# Tuning a minibinder against a Planctomycetia cupin domain protein

Target sequence, possibly one domain of the full protein: MQQNLFGNIPSSLPDELIETLASGDKVRVERIVSQGHHSAEDFWYDQEEAEWVLLLKGNARLVFQDPAEAVELQPGDYVLIAAHRKHRVDWTAPDTQTIWLAVFFRESTDD

Starting minibinder, 73 residues: RRYEITEYYSRTGNPRYYVPGASAEAQNLINQALYRGSDELVREFLEQDFSSDADLIRYVRRFARRARREAQQ

Here is the predicted structure of the unmutated complex.
């Protein structure tokens, strides 16, 4: 049975709406909906998993550390965020819903 | 086989919960239930140990009913 990423979204979003779409031992797929939500000023996200994230609708800006980098995202844009690469959501459009598809997974490592 | 609940934080700094190997249904139910629960109920839930997806879902549904009753007091 098919589902639609643009459906079943409330009009009022007090925080980012996060729904798990698929989950396995080493992978997690989420739909994320933002509407003006962003990371706190001094918050830097540092995650164990790598993240492949696609913006499907709306607009957003991600900011990274080491090296410092800012990425503007439009529909169709995606970013592969390496495990432990510090980043934050700097801005999401406040006047529309921004819809993301995020895939979290463990990377292969050279030991 | 054990289902272990891991706490992590969303990009906006709010707690989220992840259970490796659990179904997407279970993951969503956990986060809905714990988001609405009291601190006490959250702590109780994090101390649980589950052996199957069905056991986890059953517990989460019972927890959610309790959390709703507490919110209506």
């Amino acid at each position: 049975m098919q589902q639609n990423l643009f459906g079943n979204i409330p009009s009022s979003l007090p925080d980012e709406l996060i729904e798990t779409l698929a989950s396995g031992d080493k992978v997690r797929v989420e739909r994320i909906v933002s509407q003006g939500h962003h990371s706190a000023e001094d918050f830097w996200y540092d995650q164990e998993e790598a993240e492949w994230v696609l913006l499907l609708k709306g607009n957003a800006r991600l900011v990274f550390q080491d090296p410092a980098e800012a990425v503007e995202l439009q529909p169709g844009d995606y970013v592969l965020i390496a495990a432990h690469r510090k980043h934050r959501v700097d801005w999401t459009a406040p006047d529309t819903q921004t819809i993301w598809l995020a895939v979290f997974f463990r990377e292969s490592t050279d030991d | 086989r054990r289902y272990e609940i891991t706490e992590y934080y969303s990009r906006t700094g709010n707690p989220r919960y992840y259970v490796p190997g659990a179904s997407a249904e279970a993951q969503n139910l956990i986060n809905q239930a714990l988001y609405r629960g009291s601190d006490e109920l959250v702590r109780e839930f994090l101390e649980q140990d589950f052996s199957s997806d069905a056991d986890l879902i059953r517990y989460v549904r019972r927890f959610a009913r309790r959390a709703r009753r507490e919110a209506q007091q």

The site on this cupin domain protein spans several strands and their neighbouring loops. The target offers nonpolar and aromatic side chains (I18, I32, Y45, V89, W100), acidic ones (D15, E16, D25, E30) and a stretch of strand running through T20 and S23. The binder meets them with two strands, the adjoining loops and its first helix. All structures and binding effects described here are inferred by computation, not observed in experiments.

## The binder's strands and the loop between them

Round 1 makes the substitution S10K in the binder's first strand, where serine only grazes target I18, F43 and Y45. The variant is predicted to bind worse than the starting design. It has no reliable placement on the target, so one can only suspect that lysine is too long or too charged for this spot.

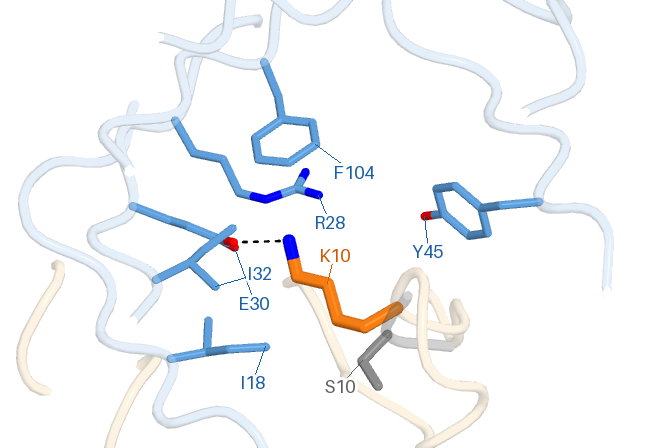
S10K near target I18, E30 and Y45, with the old side chain gray, the new one orange and target residues blue. Only one of the repeated predictions is pictured each time, with dashes for its possible hydrogen bonds; the discussion ignores those that don't recur across predictions.

Round 2 pairs R16N with Y18R in the second strand. Binder R16 rests against target I18, while Y18 lies against target R28 and hydrogen-bonds to the backbone of G24. The pair is expected to reduce affinity. The bound arrangement is uncertain, but shortening residue 16 or bringing a positive charge near target R28 could each be costly.

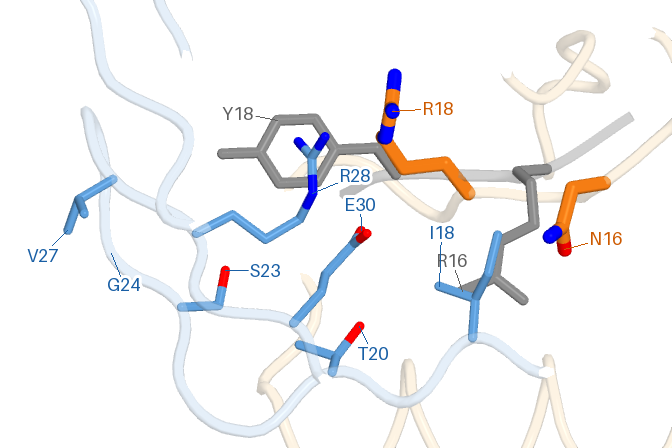
Y18R and R16N beside target I18, G24 and R28.

Round 3 combines T12Y, N14D, P20A and G21Q. Binder T12 and N14 both hydrogen-bond to target D15, and T12 also touches E16. In the loop after the second strand, P20 has no lasting contact and G21 brushes target G24 and D25. This is a far poorer predicted binder, so the starting design stays. No dependable complex emerges. Repulsion between the new aspartate and target D15 is plausible, though any of the four could be responsible.

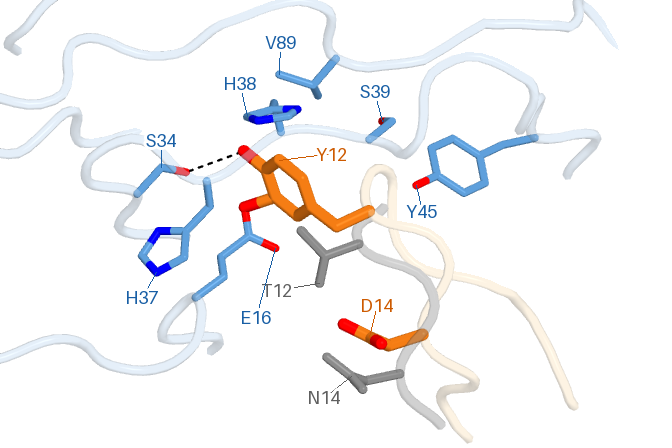
T12Y and N14D with target E16, H37, H38 and S39.

## The helix and loops around target T20 and E16

Round 4 brings T6R, N14K, Q27I and Y35S. Binder N14 hydrogen-bonds to target D15, and Q27, on the first helix, lies against target T20 and hydrogen-bonds to S23. T6 in the first strand and Y35 in the helix have no steady partners. The set is predicted to improve binding and becomes the best design so far.

K14 now forms a salt bridge with target D15, and I27 keeps the T20 contact without the hydrogen bond. R6 sits near a like charge, target R106, while S35 stays off the interface. The charge pair and the nonpolar packing are likely contributors, but neither is tested alone.

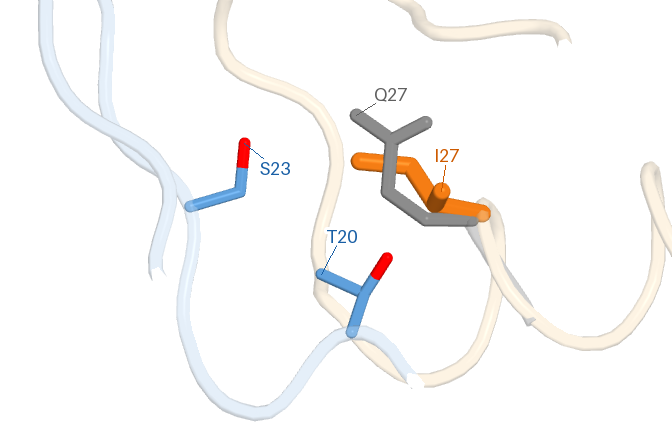
Q27I next to target T20 and S23.

Round 5 adds Y9W, P20R, A24L and N28R to that design. Binder Y9 has a backbone hydrogen bond with target Y45, and P20 skims G24 and D25. Helix residues A24 and N28 both touch target T20, with N28 also hydrogen-bonding to its backbone. Together they are expected to reduce affinity sharply and are dropped.

W9 keeps the backbone bond and R20 gains a salt bridge with target D25. However, L24 hardly reaches T20, R28 has no steady contact, and I27 loses its packing. The larger helix side chains may dislodge the helix at a cost the salt bridge cannot repay.

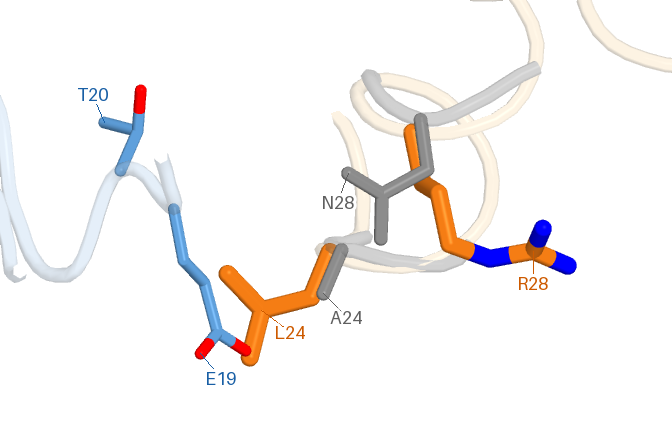
A24L and N28R near target E19 and T20, with the old binder laid onto the new pose.

Round 6 tries T12L and F63R. Binder T12, in the loop between the strands, hydrogen-bonds to target D15 and touches E16 and H38, while F63 on the third helix has no stable contact. The result is a better predicted binder, and both substitutions are carried forward.

L12 nestles against target E16, H37, H38, S39 and V89, and R63 remains unengaged. Broader packing probably outweighs the loss of both the D15 bond and binder R11's backbone hydrogen bond with target S39.

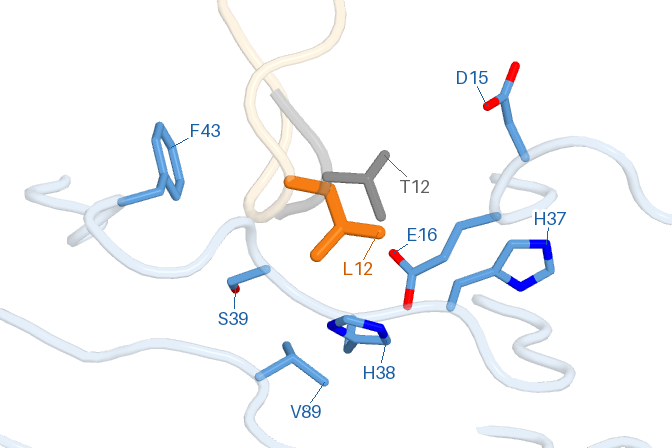
T12L among target D15, E16, H37, H38, S39 and V89.

Round 7 makes K14N, I27L, R43A and D49E. Binder K14 pairs with target D15 and I27 sits on T20, whereas R43 and D49 have no regular target partners. The combination is predicted to impair binding and is set aside. N14 only brushes D15, L27 still meets T20, and binder Y8 loses its hydrogen bond to target E30. This fits a useful salt bridge at position 14 without proving it.

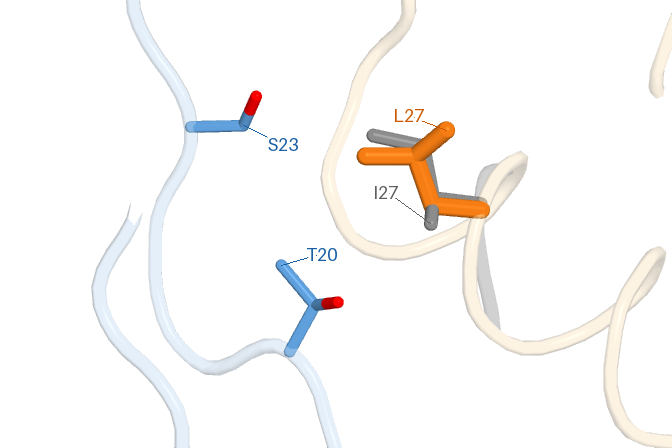
I27L beside target T20 and S23.

Round 8 tests R11Q with R16M. Binder loop residue R11 forms a salt bridge with target E16 and lies against I32, Y45, V89 and W100, while R16 covers target I18. The variant is predicted to bind much worse, and it cannot be placed with confidence. Arginine offers both a long nonpolar stem and a charged tip, so losing R11 is the likelier cause, although R16M may contribute.

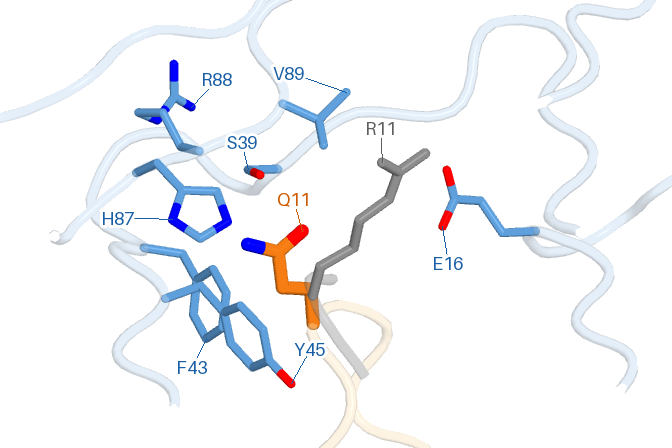
R11Q near target E16, Y45 and V89, with the variant laid onto the earlier design's pose.

Round 9 is I27R alone, replacing the helix residue that leans on target T20. It is expected to reduce affinity greatly. No trustworthy bound structure is available, but a long, charged side chain seems a poor substitute for compact packing against threonine's methyl group.

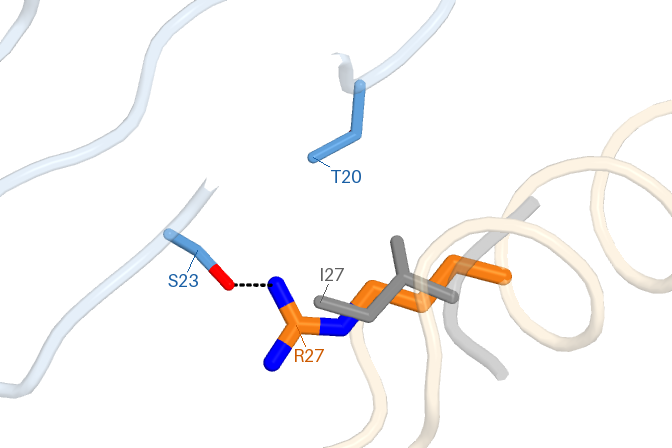
I27R with target T20 and S23.

Round 10 makes A22I in the loop before the first helix, where alanine lightly touches target S23. The design is predicted to bind worse. I22 finds no steady partner, binder N28 gains contact with target E19, and L12 loses contact with target H37. These small shifts do not clearly explain the result.

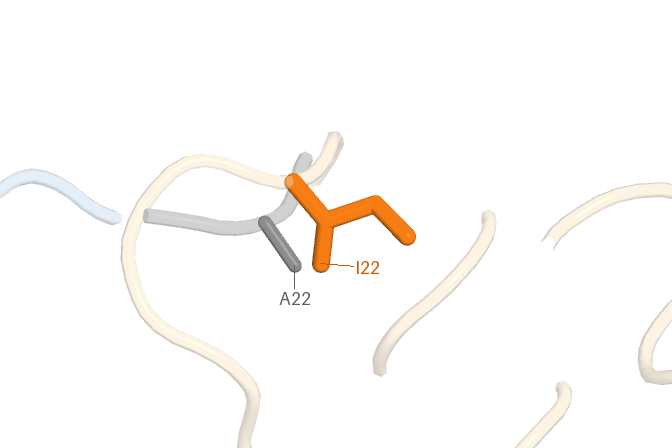
A22I, with no target residue close enough to be drawn.

## The first strand and the loop facing target V89

Round 11, still building on the round 6 design, combines Y9Q and S10I. Binder Y9 has its backbone hydrogen bond with target Y45, and S10 grazes I18, F43 and Y45. The pair is predicted to impair binding severely. Both new residues merely skim F43 and Y45, and the backbone bond is gone, suggesting that the strand has shifted.

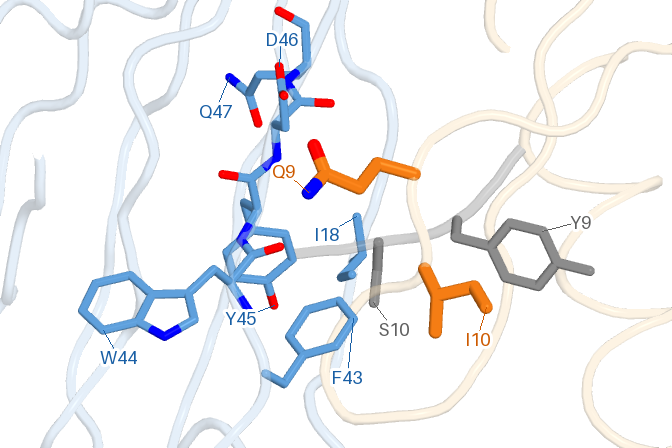
Y9Q and S10I near target I18, F43 and Y45.

Round 12 tries L12H, where the binder's leucine contacts target E16, H37, H38, S39 and V89. This gives a much poorer predicted binder with no well-defined position on the target. A flat, polar ring probably cannot reproduce leucine's fit.

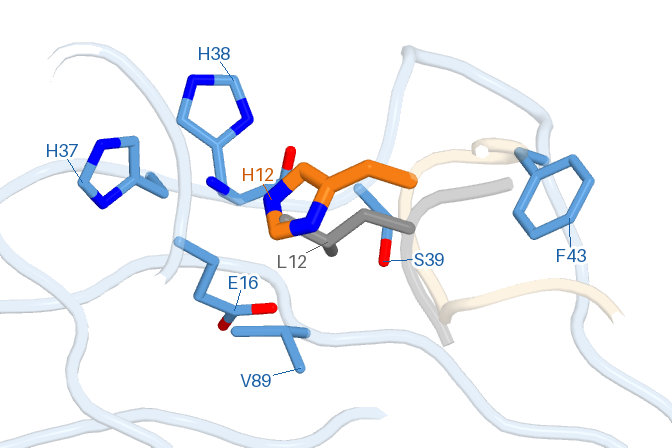
L12H among target E16, H37, H38, S39 and V89.

Round 13 makes R11H, L12M, I27L and N28L. Binder R11 and L12 occupy the patch around target E16 and V89, while I27 and N28 hold T20. Binding is predicted to be far worse, and the new contacts cannot be read reliably. Histidine lacks arginine's reach and dependable charge, and leucine lacks asparagine's hydrogen-bonding amide, but the blame cannot be divided among the four.

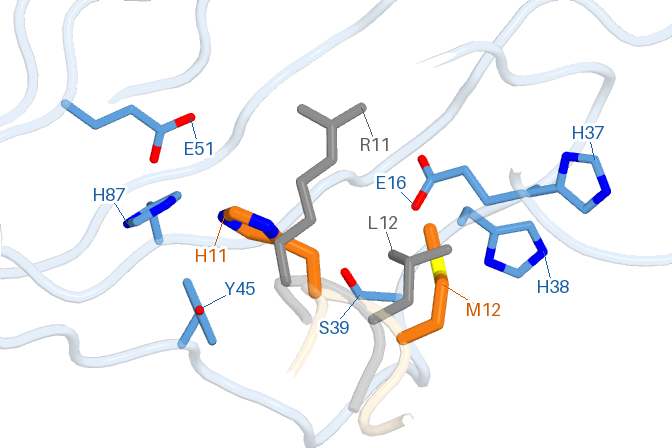
R11H and L12M with target E16, H38, S39 and Y45.

Round 14 pairs Y8F with A22Q. Binder Y8 lies against target R28 and hydrogen-bonds to E30, and A22 just reaches S23. A large reduction in affinity is expected. F8 has no hydroxyl for E30 and scarcely meets R28, while Q22 remains marginal at S23. Binder R11 regains its backbone bond with target S39, and N28 picks up E19. The missing hydroxyl is the likeliest cause of the loss, though it is not isolated.

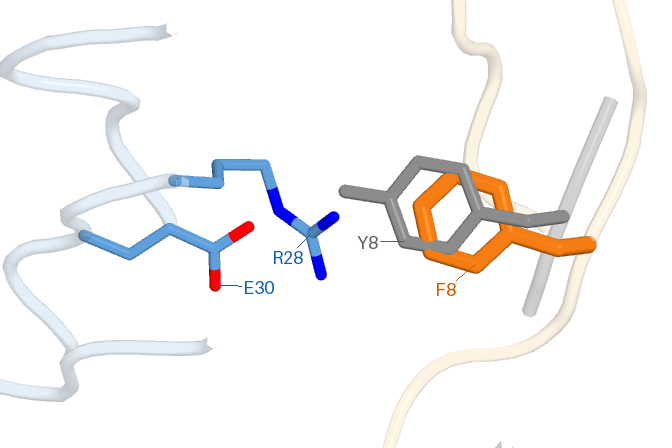
Y8F beside target R28 and E30.

Round 15 makes L12T, restoring the starting residue where leucine spans target E16, H37 to S39, and V89. The variant is predicted to bind far worse. T12 reaches only E16 and H38, although binder R11 recovers its backbone bond with S39. Because R63 is still present, this isolates the value of leucine and suggests that its packing matters more than that bond.

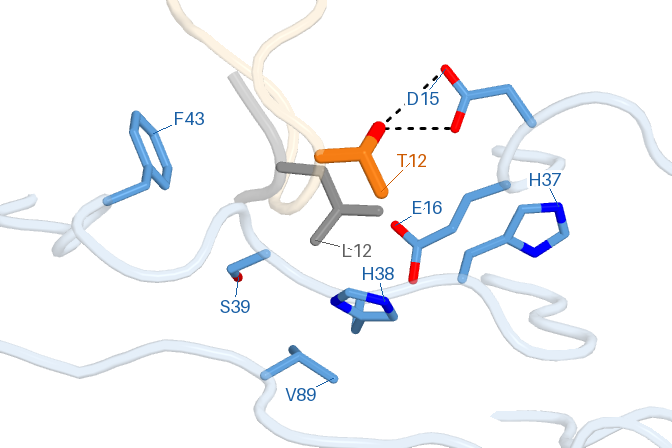
L12T among target D15, E16, H38 and V89.

## The second strand beside target S23

Round 16 makes Y18N. Binder Y18 initially touched target G24 and R28, but it has no steady contact in the best design so far. The substitution is expected to enhance affinity and is kept.

N18 hydrogen-bonds to target S23, binder G21 gains a backbone-to-backbone hydrogen bond with the same serine, and A24 moves its packing from target T20 to L21. The smaller polar side chain may let this segment settle closer to the target strand.

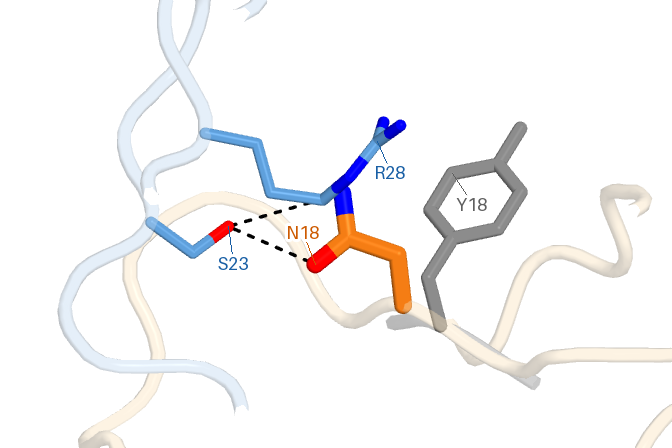
Y18N near target S23 and R28.

## What this target wants from a binder

The best design overall comes from round 16 and carries T6R, T12L, N14K, Y18N, Q27I, Y35S and F63R. It is predicted to bind far better than the start, with a confidently modelled interface.

Final sequence: RRYEIREYYSRLGKPRYNVPGASAEAINLINQALSRGSDELVREFLEQDFSSDADLIRYVRRRARRARREAQQ

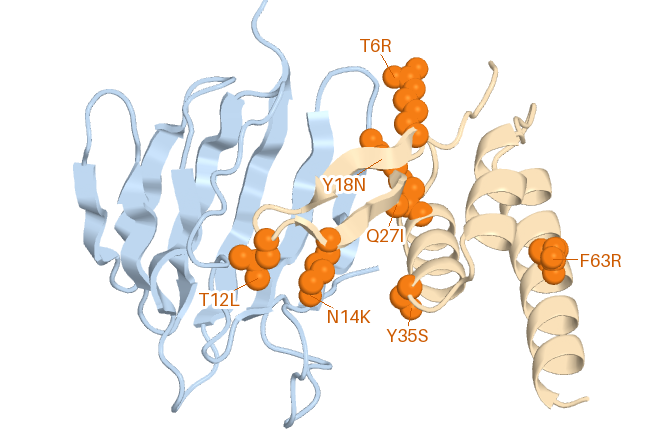
The whole final complex, with the target pale blue, the binder pale orange and side chains that differ from the start as orange spheres.

The predictions favor a binder loop with arginine at 11, pairing with target E16, hydrogen-bonding to S34 and lying against I32, Y45, V89 and W100. Beside it they favor leucine at 12 for packing and lysine at 14 for target D15.

On the binder's strands, they favor Y8 for its bond to target E30, the backbone bond from Y9 to target Y45, R16 against target I18 and T20, and asparagine at 18 for target S23. On the helix, a small A24, a nonpolar I27 and a hydrogen-bonding N28 suit target T20 and L21. Single substitutions support L12, N18 and I27 most directly, while the other preferences rest on grouped changes.

The predictions argue against lysine at binder position 10, histidine or threonine at 12, isoleucine at 22 and arginine at 27. More tentatively, they disfavor an acid facing target D15, shorter replacements for R11, and bulky residues that loosen the helix's hold on target T20.